Mutations in a nanobody designed against a Desulfomicrobium NifU-like protein

The starting design was a 113-residue nanobody that sat against a NifU-like N-terminal domain-containing protein from Desulfomicrobium, using its three complementarity-determining regions (CDRs) and part of its framework. All structures and binding outcomes here were computed, and none was measured. Numbering is sequential along each chain and follows no antibody scheme.

Target: MSLSLEDLELRAFDPPHLGMPGWACQAGRWEDCGRFVEIFVAVRDGRIIDVGFLTNIPGDGLVCASAYCDEVLQKTVEEAQALREQDILALFPSPKREDAALQDILRICVDAGVRSITACSPEP

Starting design: QVQLQESGGGLVQPGGSLRLSCAASGTGSLPLFAGWYRQAPGKERELVASIMVEDQTRYAESVEGRFTISRDNVKNTLYLQMNSLKPEDTAMYYCRDYIRNSWGQGTQVTVSS

Backbone model:
Amino acid sequence: MSLSLEDLELRAFDPPHLGMPGWACQAGRWEDCGRFVEIFVAVRDGRIIDVGFLTNIPGDGLVCASAYCDEVLQKTVEEAQALREQDILALFPSPKREDAALQDILRICVDAGVRSITACSPEP
Amino acid sequence: QVQLQESGGGLVQPGGSLRLSCAASGTGSLPLFAGWYRQAPGKERELVASIMVEDQTRYAESVEGRFTISRDNVKNTLYLQMNSLKPEDTAMYYCRDYIRNSWGQGTQVTVSS
Repeated sequence: MSLSLEDLELRAFDPPHLGMPGWACQAGRWEDCGRFVEIFVAVRDGRIIDVGFLTNIPGDGLVCASAYCDEVLQKTVEEAQALREQDILALFPSPKREDAALQDILRICVDAGVRSITACSPEP
Repeated sequence: QVQLQESGGGLVQPGGSLRLSCAASGTGSLPLFAGWYRQAPGKERELVASIMVEDQTRYAESVEGRFTISRDNVKNTLYLQMNSLKPEDTAMYYCRDYIRNSWGQGTQVTVSS
């Protein structure tokens, strides 16, 4: 579902999924020069049943991490690991869809998310 | 689990002020990511203000300019200063620790003439 500019404003203020999920999750963390994104997933029977995030990147960091969490929630581990930043970016309206800085933040969120999923889904 | 306890609520006339406090037990330090929420009867809980690392703050439009979130790391306490209170601010106020995903029990604020 496409994101409206109004949805982006709401997510910049009170984003869905901010915080740790209500139970133990393995974090995936990206960090560079004092900026970070942490993604938490809870996996049951090969499916992501809960998600959460923390970040100190304001505005676009909150929006992107929230959108990432929306997109992986209820997916299988395989589906979530196949998700790319451009798949999420396509949900954004212009001019955000063309914003290289936002695309970079989405890449960071995906990277952190894959790290969390891998940590929460041990290989058979 | 960390337990959070709010205090400072009460009955106040419109235009008055209150300062809410939230103390954490069992840890010795306040969470880096915290916020204040409120819930009026029959309504959903809504975010009022949040504070992040480096004291980045955000406010609901309805309270901006009137409410101030802050924390005191020496006293290990989160605050919400509420000025120019309106009847619409009447609600149960809760603090939240985003890192531990925990909530306080709430403190009632009632603004009426």

In CDR1, Phe33 lay against the target's strand residues Phe36, Leu54 and Thr55. Framework Leu47 and Ala60 covered the target's helical Phe13, while CDR2 reached target Ala12, Phe13, Asn56 and Leu62. In CDR3, Arg96 and Tyr98 held the target loop from Leu18 to Met20.

Design 1. With histidines in place of CDR3 Arg96 and Tyr98, predicted binding suffered. Arg96 had hydrogen-bonded to the backbone of target Leu18, while Tyr98 had rested on target Leu18 and Gly19 and paired backbones with Met20. The variant could not be placed reliably, perhaps because the shorter histidines reached this loop poorly.

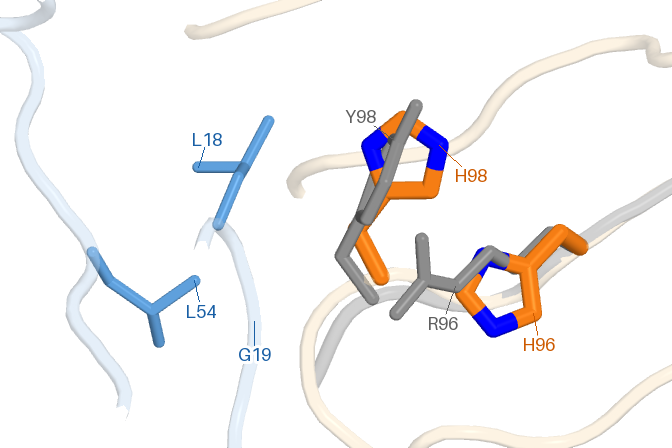
Histidines in place of Arg96 and Tyr98, overlaid on the earlier pose near target Leu18, Gly19 and Leu54, with old side chains gray, new ones orange and target residues blue. Throughout, dashed lines are the polar contacts of just the one model drawn; the discussion ignores those that don't recur across predictions.

Design 2. Glycine in place of Phe33, tryptophan in place of Tyr98 and leucine in place of CDR3 Ile99 gave a worse prediction than the starting design. No dependable binding arrangement emerged. Glycine removed the ring that had covered the target's strands, and tryptophan added bulk beside target Leu18, but no single mutation could be blamed.

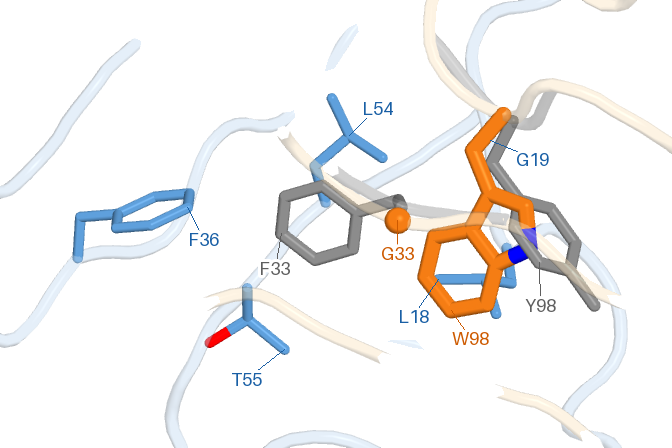
Glycine in place of Phe33 and tryptophan in place of Tyr98, overlaid on the earlier pose near target Leu18, Phe36 and Leu54.

Design 3. For leucine in place of CDR3 Asn101, modelled affinity declined. Asn101 had only grazed target Met20, Pro21 and Gly22, yet the variant's position became uncertain. Such light contacts did not explain the loss; asparagine may have helped to shape CDR3.

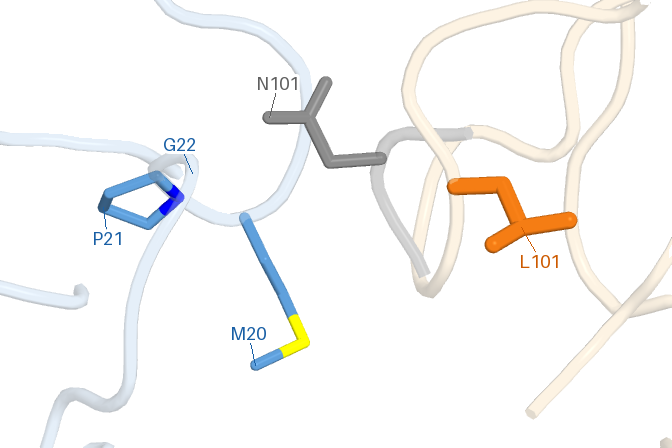
Leucine in place of Asn101, overlaid on the earlier pose near target Met20, Pro21 and Gly22.

Design 4. Introducing tyrosine in place of Gln56 and glutamine in place of Arg58, both in CDR2, with valine in place of Ile99, raised predicted affinity. Tyr56 exchanged a hydrogen bond to the backbone of target Asn56 for packing on target Pro58, a plausible gain because aromatic rings stack well on proline. Gln58 kept arginine's bond to the target Ala12 backbone and its contact with Phe13, but lost Leu62. Val99, like isoleucine, only brushed target Met20 and Leu54. The mutations were carried forward together as the best design so far.

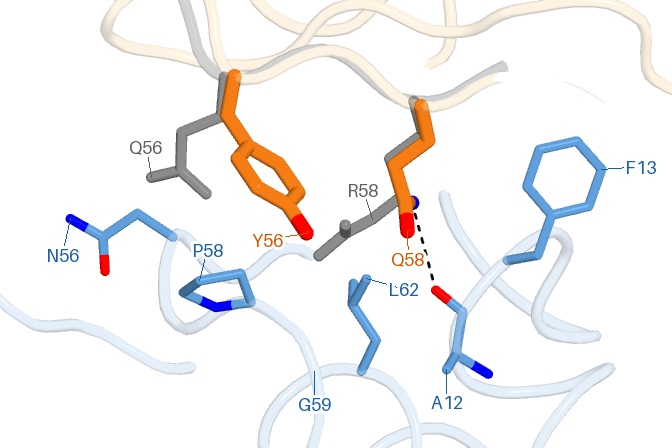
Tyrosine in place of Gln56 and glutamine in place of Arg58, near target Ala12, Phe13, Asn56 and Pro58.

Design 5. With leucine in place of Tyr98, predicted binding suffered severely. Tyrosine had packed on target Leu18 and bonded through its backbone to Met20, whereas the variant found no reliable fit. Hydrophobicity alone seemed insufficient here, which suggested a role for tyrosine's shape or hydroxyl.

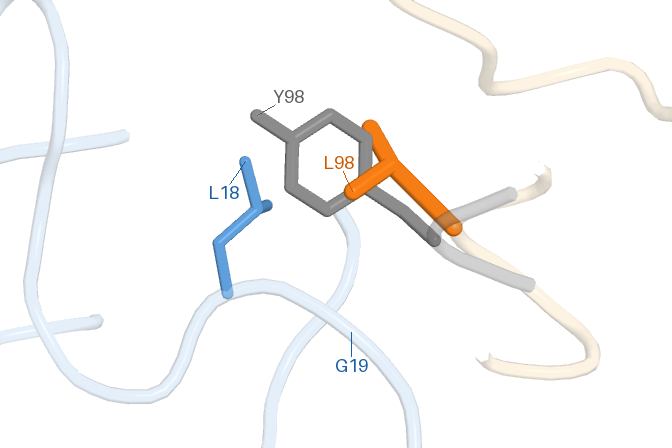
Leucine in place of Tyr98, near target Leu18 and Gly19.

Design 6. Methionine in place of Phe33, lysine in place of CDR2 Met52 and leucine in place of Val99 were computed to be far worse than the best design so far. The complex could not be modelled with confidence. Lysine put a charge where Met52 had met the target's nonpolar Leu62, and methionine offered the target's strands a flexible chain instead of a ring. Either may have contributed.

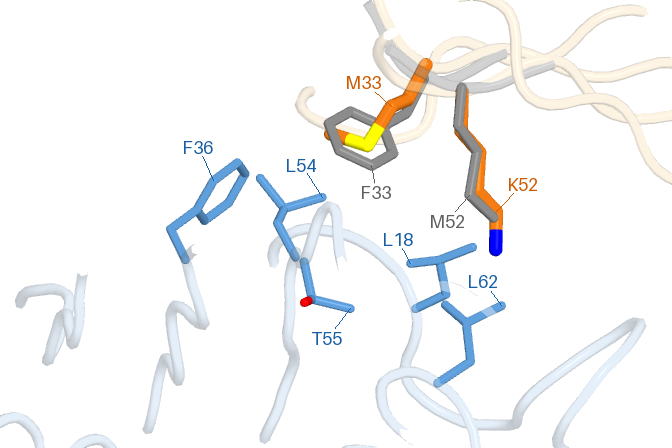
Methionine in place of Phe33 and lysine in place of Met52, overlaid on the earlier pose near target Phe36, Leu54 and Leu62.

Design 7. For glutamine in place of Phe33 and tryptophan in place of Gln58, expected affinity was about level with the best design so far. The nanobody shifted. Gln33 merely skimmed target Leu54, and Trp58 left target Ala12 and Phe13 for Pro58 and Leu62. Binder Leu47 traded its packing for a backbone bond with target Phe13, and Val53 lost target Asn56, while binder Met52 and Tyr56 gained target Phe36 and Gly34, respectively. The new contacts apparently offset the losses, and neither mutation was retained.

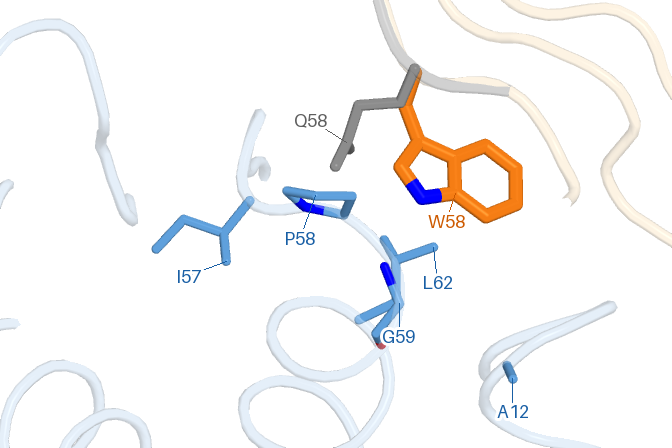
Tryptophan in place of Gln58, with the old binder overlaid on the new pose, near target Ala12, Pro58 and Leu62.

Design 8. Introducing serine in place of CDR2 Tyr59 and threonine in place of Val99 left predicted affinity about the same. Before and after, position 59 lightly touched target Phe13, and position 99 target Met20 and Leu54, so smaller or more polar side chains probably had little to lose. Binder Met52 gained packing on target Asn56. The mutations were not kept.

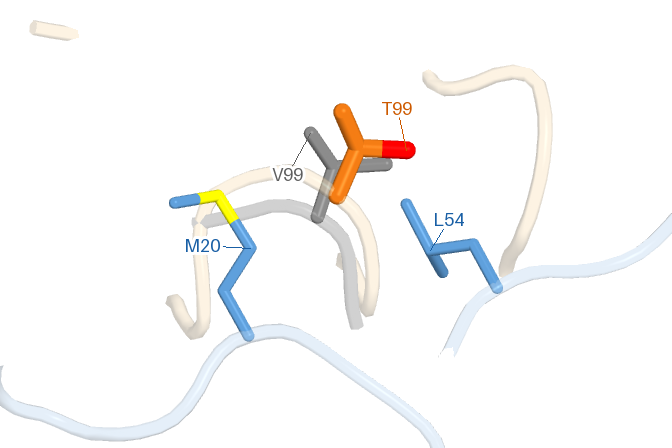
Threonine in place of Val99, near target Met20 and Leu54.

Design 9. With serine in place of Leu30 and leucine in place of Pro31, both in CDR1, predicted binding improved greatly. Neither position made steady contact with the target before or after. Elsewhere, framework Tyr37 gained packing on target Asp14, and Val99 settled against target Met20, taking over the backbone hydrogen bond from Tyr98. The effect was presumably indirect, perhaps because removing a rigid proline let CDR1 relax, although the mutations were not tested separately. This became the best design so far.

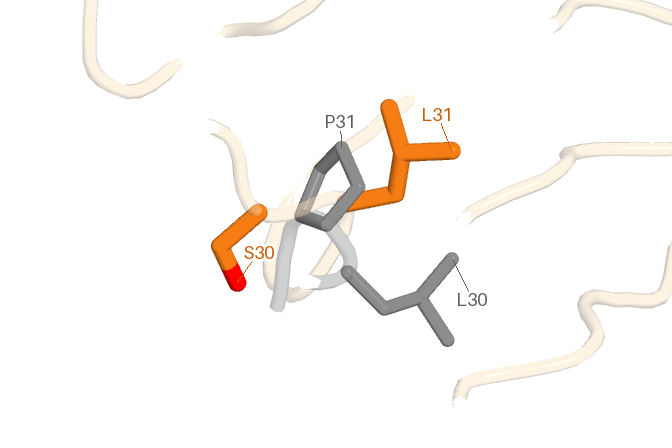
Serine in place of Leu30 and leucine in place of Pro31, with no target residue near enough to be drawn.

Design 10. Valine in place of Glu54, phenylalanine in place of Tyr56 and arginine in place of Tyr59, all in CDR2, gave a worse prediction than the best design so far. Val54 lost glutamate's faint contact with target Asn56, Phe56 added target Leu62 to Pro58, and Arg59 still skirted target Phe13. Although binder Gln58 gained a bond to the Phe13 backbone, Tyr37 lost its hydrogen bond and packing with target Asp14, and the bond to target Met20 reverted from Val99 to Tyr98. These more distant changes may have outweighed the added contacts.

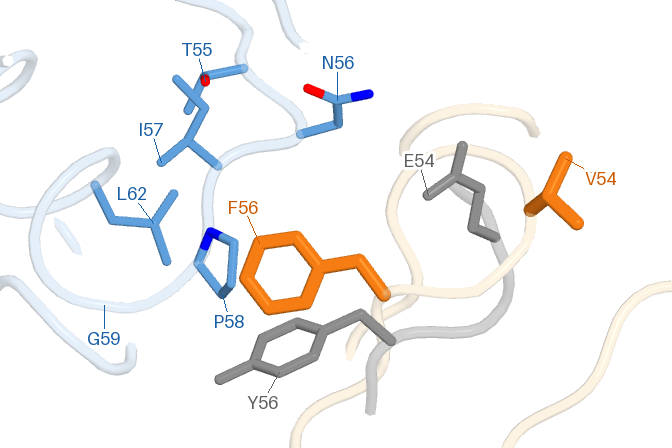
Valine in place of Glu54 and phenylalanine in place of Tyr56, near target Asn56, Pro58 and Leu62.

Design 11. For tyrosine in place of Phe33, modelled affinity improved on the best design so far. The ring stayed on target Leu54 and Thr55, gained Leu18, and formed a hydrogen bond to the Thr55 backbone, presumably through its hydroxyl. Binder Glu54 also bonded to target Asn56, while Val99 lost packing on target Leu54. Tyrosine appeared to suit a nonpolar patch with a backbone partner within reach, and it was carried forward.

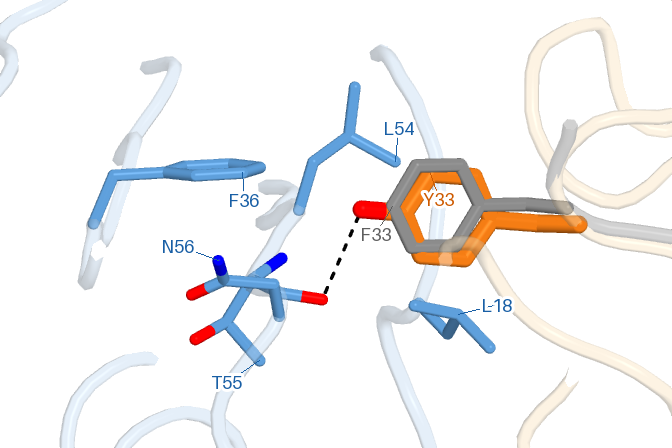
Tyrosine in place of Phe33, near target Leu18, Leu54 and Thr55.

Design 12. Introducing glutamine in place of Glu54, tryptophan in place of Tyr56 and phenylalanine in place of Val99 sharply lowered predicted affinity. Trp56 added packing on target Leu62 and Phe99 on target Leu54, but Gln54 lost the hydrogen bond to target Asn56, and Tyr33 lost target Leu18. The larger rings may have disturbed the fit, though their effect could not be separated from that of the glutamine.

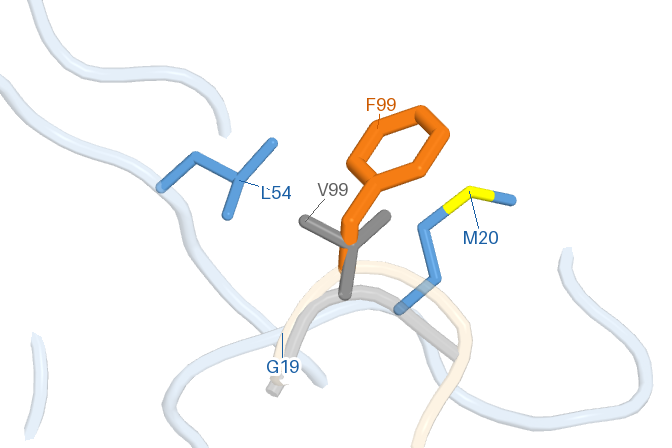
Phenylalanine in place of Val99, near target Gly19, Met20 and Leu54.

Design 13. With tyrosine in place of Arg96, predicted binding suffered heavily, and the variant had no dependable placement. By this stage Arg96 made only slight contact with target Asp14. Its positive charge may nevertheless have complemented that acidic residue, as neither tyrosine nor the largely neutral histidine of design 1 would.

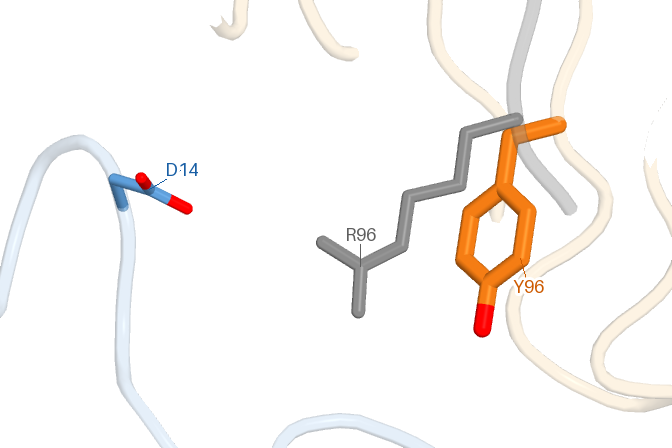
Tyrosine in place of Arg96, near target Asp14.

Design 14. Phenylalanine in place of CDR3 Arg100 was computed to be roughly equivalent to the best design so far. Arginine had just brushed target Met20, and phenylalanine made no lasting contact, suggesting a peripheral position. Arg100 was retained.

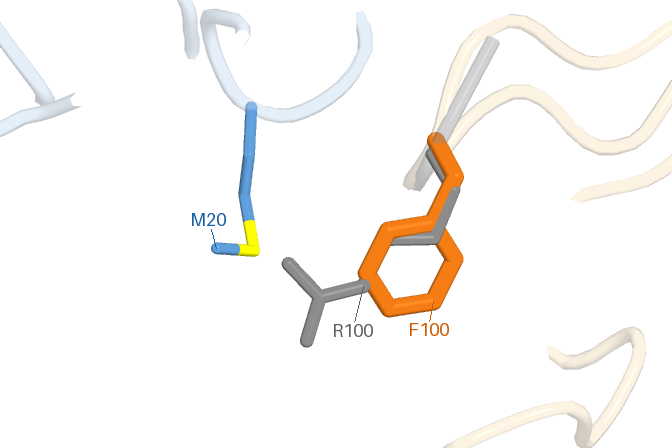
Phenylalanine in place of Arg100, near target Met20.

Design 15. For tryptophan in place of Gln58, expected affinity fell far below the best design so far. Glutamine had bonded to the target Ala12 backbone and packed on Phe13, whereas the variant could not be positioned with confidence. Tryptophan had been tolerated in design 7, but with Gln33, the earlier CDR1 and a shifted pose, so its bulk probably required a rearrangement that this background did not allow.

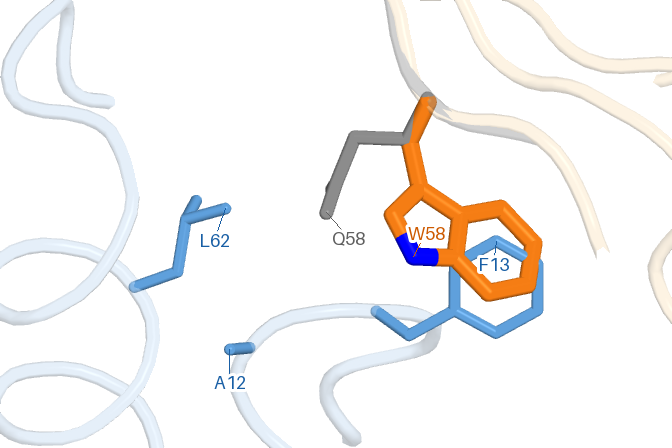
Tryptophan in place of Gln58, overlaid on the earlier pose near target Ala12, Phe13 and Leu62.

Design 16. Introducing proline in place of CDR2 Val53 and tyrosine in place of Arg100 left predicted affinity essentially unchanged. Pro53 touched target Asn56 more lightly than valine had, binder Glu54 lost its bond to that residue, and Tyr100 made no steady contact. The Asn56 contacts thus seemed dispensable here. Neither mutation was kept.

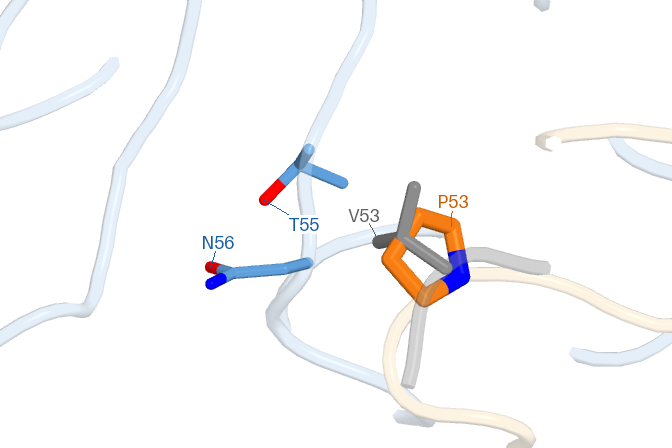
Proline in place of Val53, near target Thr55 and Asn56.

Design 11 was the best overall, with a confidently modelled interface and far better predicted binding than the starting design. It carried Ser30, Leu31, Tyr33, Tyr56, Gln58 and Val99.

Final design: QVQLQESGGGLVQPGGSLRLSCAASGTGSSLLYAGWYRQAPGKERELVASIMVEDYTQYAESVEGRFTISRDNVKNTLYLQMNSLKPEDTAMYYCRDYVRNSWGQGTQVTVSS

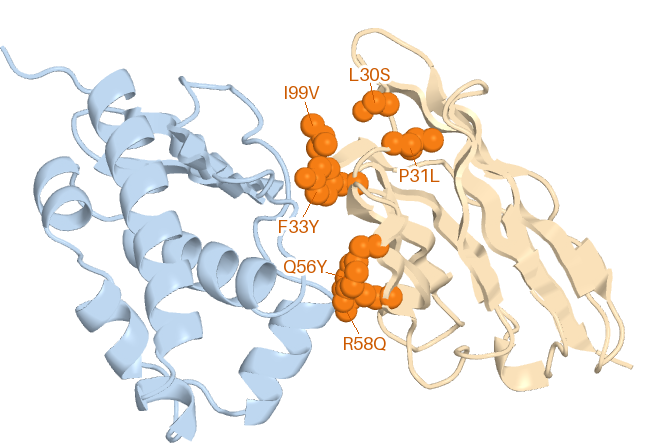
The final complex, with the target pale blue, the binder pale orange and side chains that differ from the start as orange spheres.

For this target, the predictions favored tyrosine at binder position 33, covering target Leu18, Leu54 and Thr55 and bonding to the backbone, together with Tyr98 on target Leu18 and a positively charged Arg96 near target Asp14. In CDR2, they favored a ring at 56 on target Pro58, a slender hydrogen-bond donor at 58 for the target Ala12 backbone, and nonpolar Met52 on target Leu62, although these preferences rested largely on combined mutations. Framework Tyr37, Leu47 and Ala60, never varied, covered target Phe13 and Asp14, and a compact Val99 paired backbones with target Met20. Away from the interface, the pairing of Ser30 and Leu31 was strongly favored, while positions 53, 59 and 100 showed some tolerance. The predictions argued against leucine at 98 or 101, tyrosine at 96, tryptophan at 58 in the final background, and enlarging the side chains at 56 and 99 while also replacing Glu54.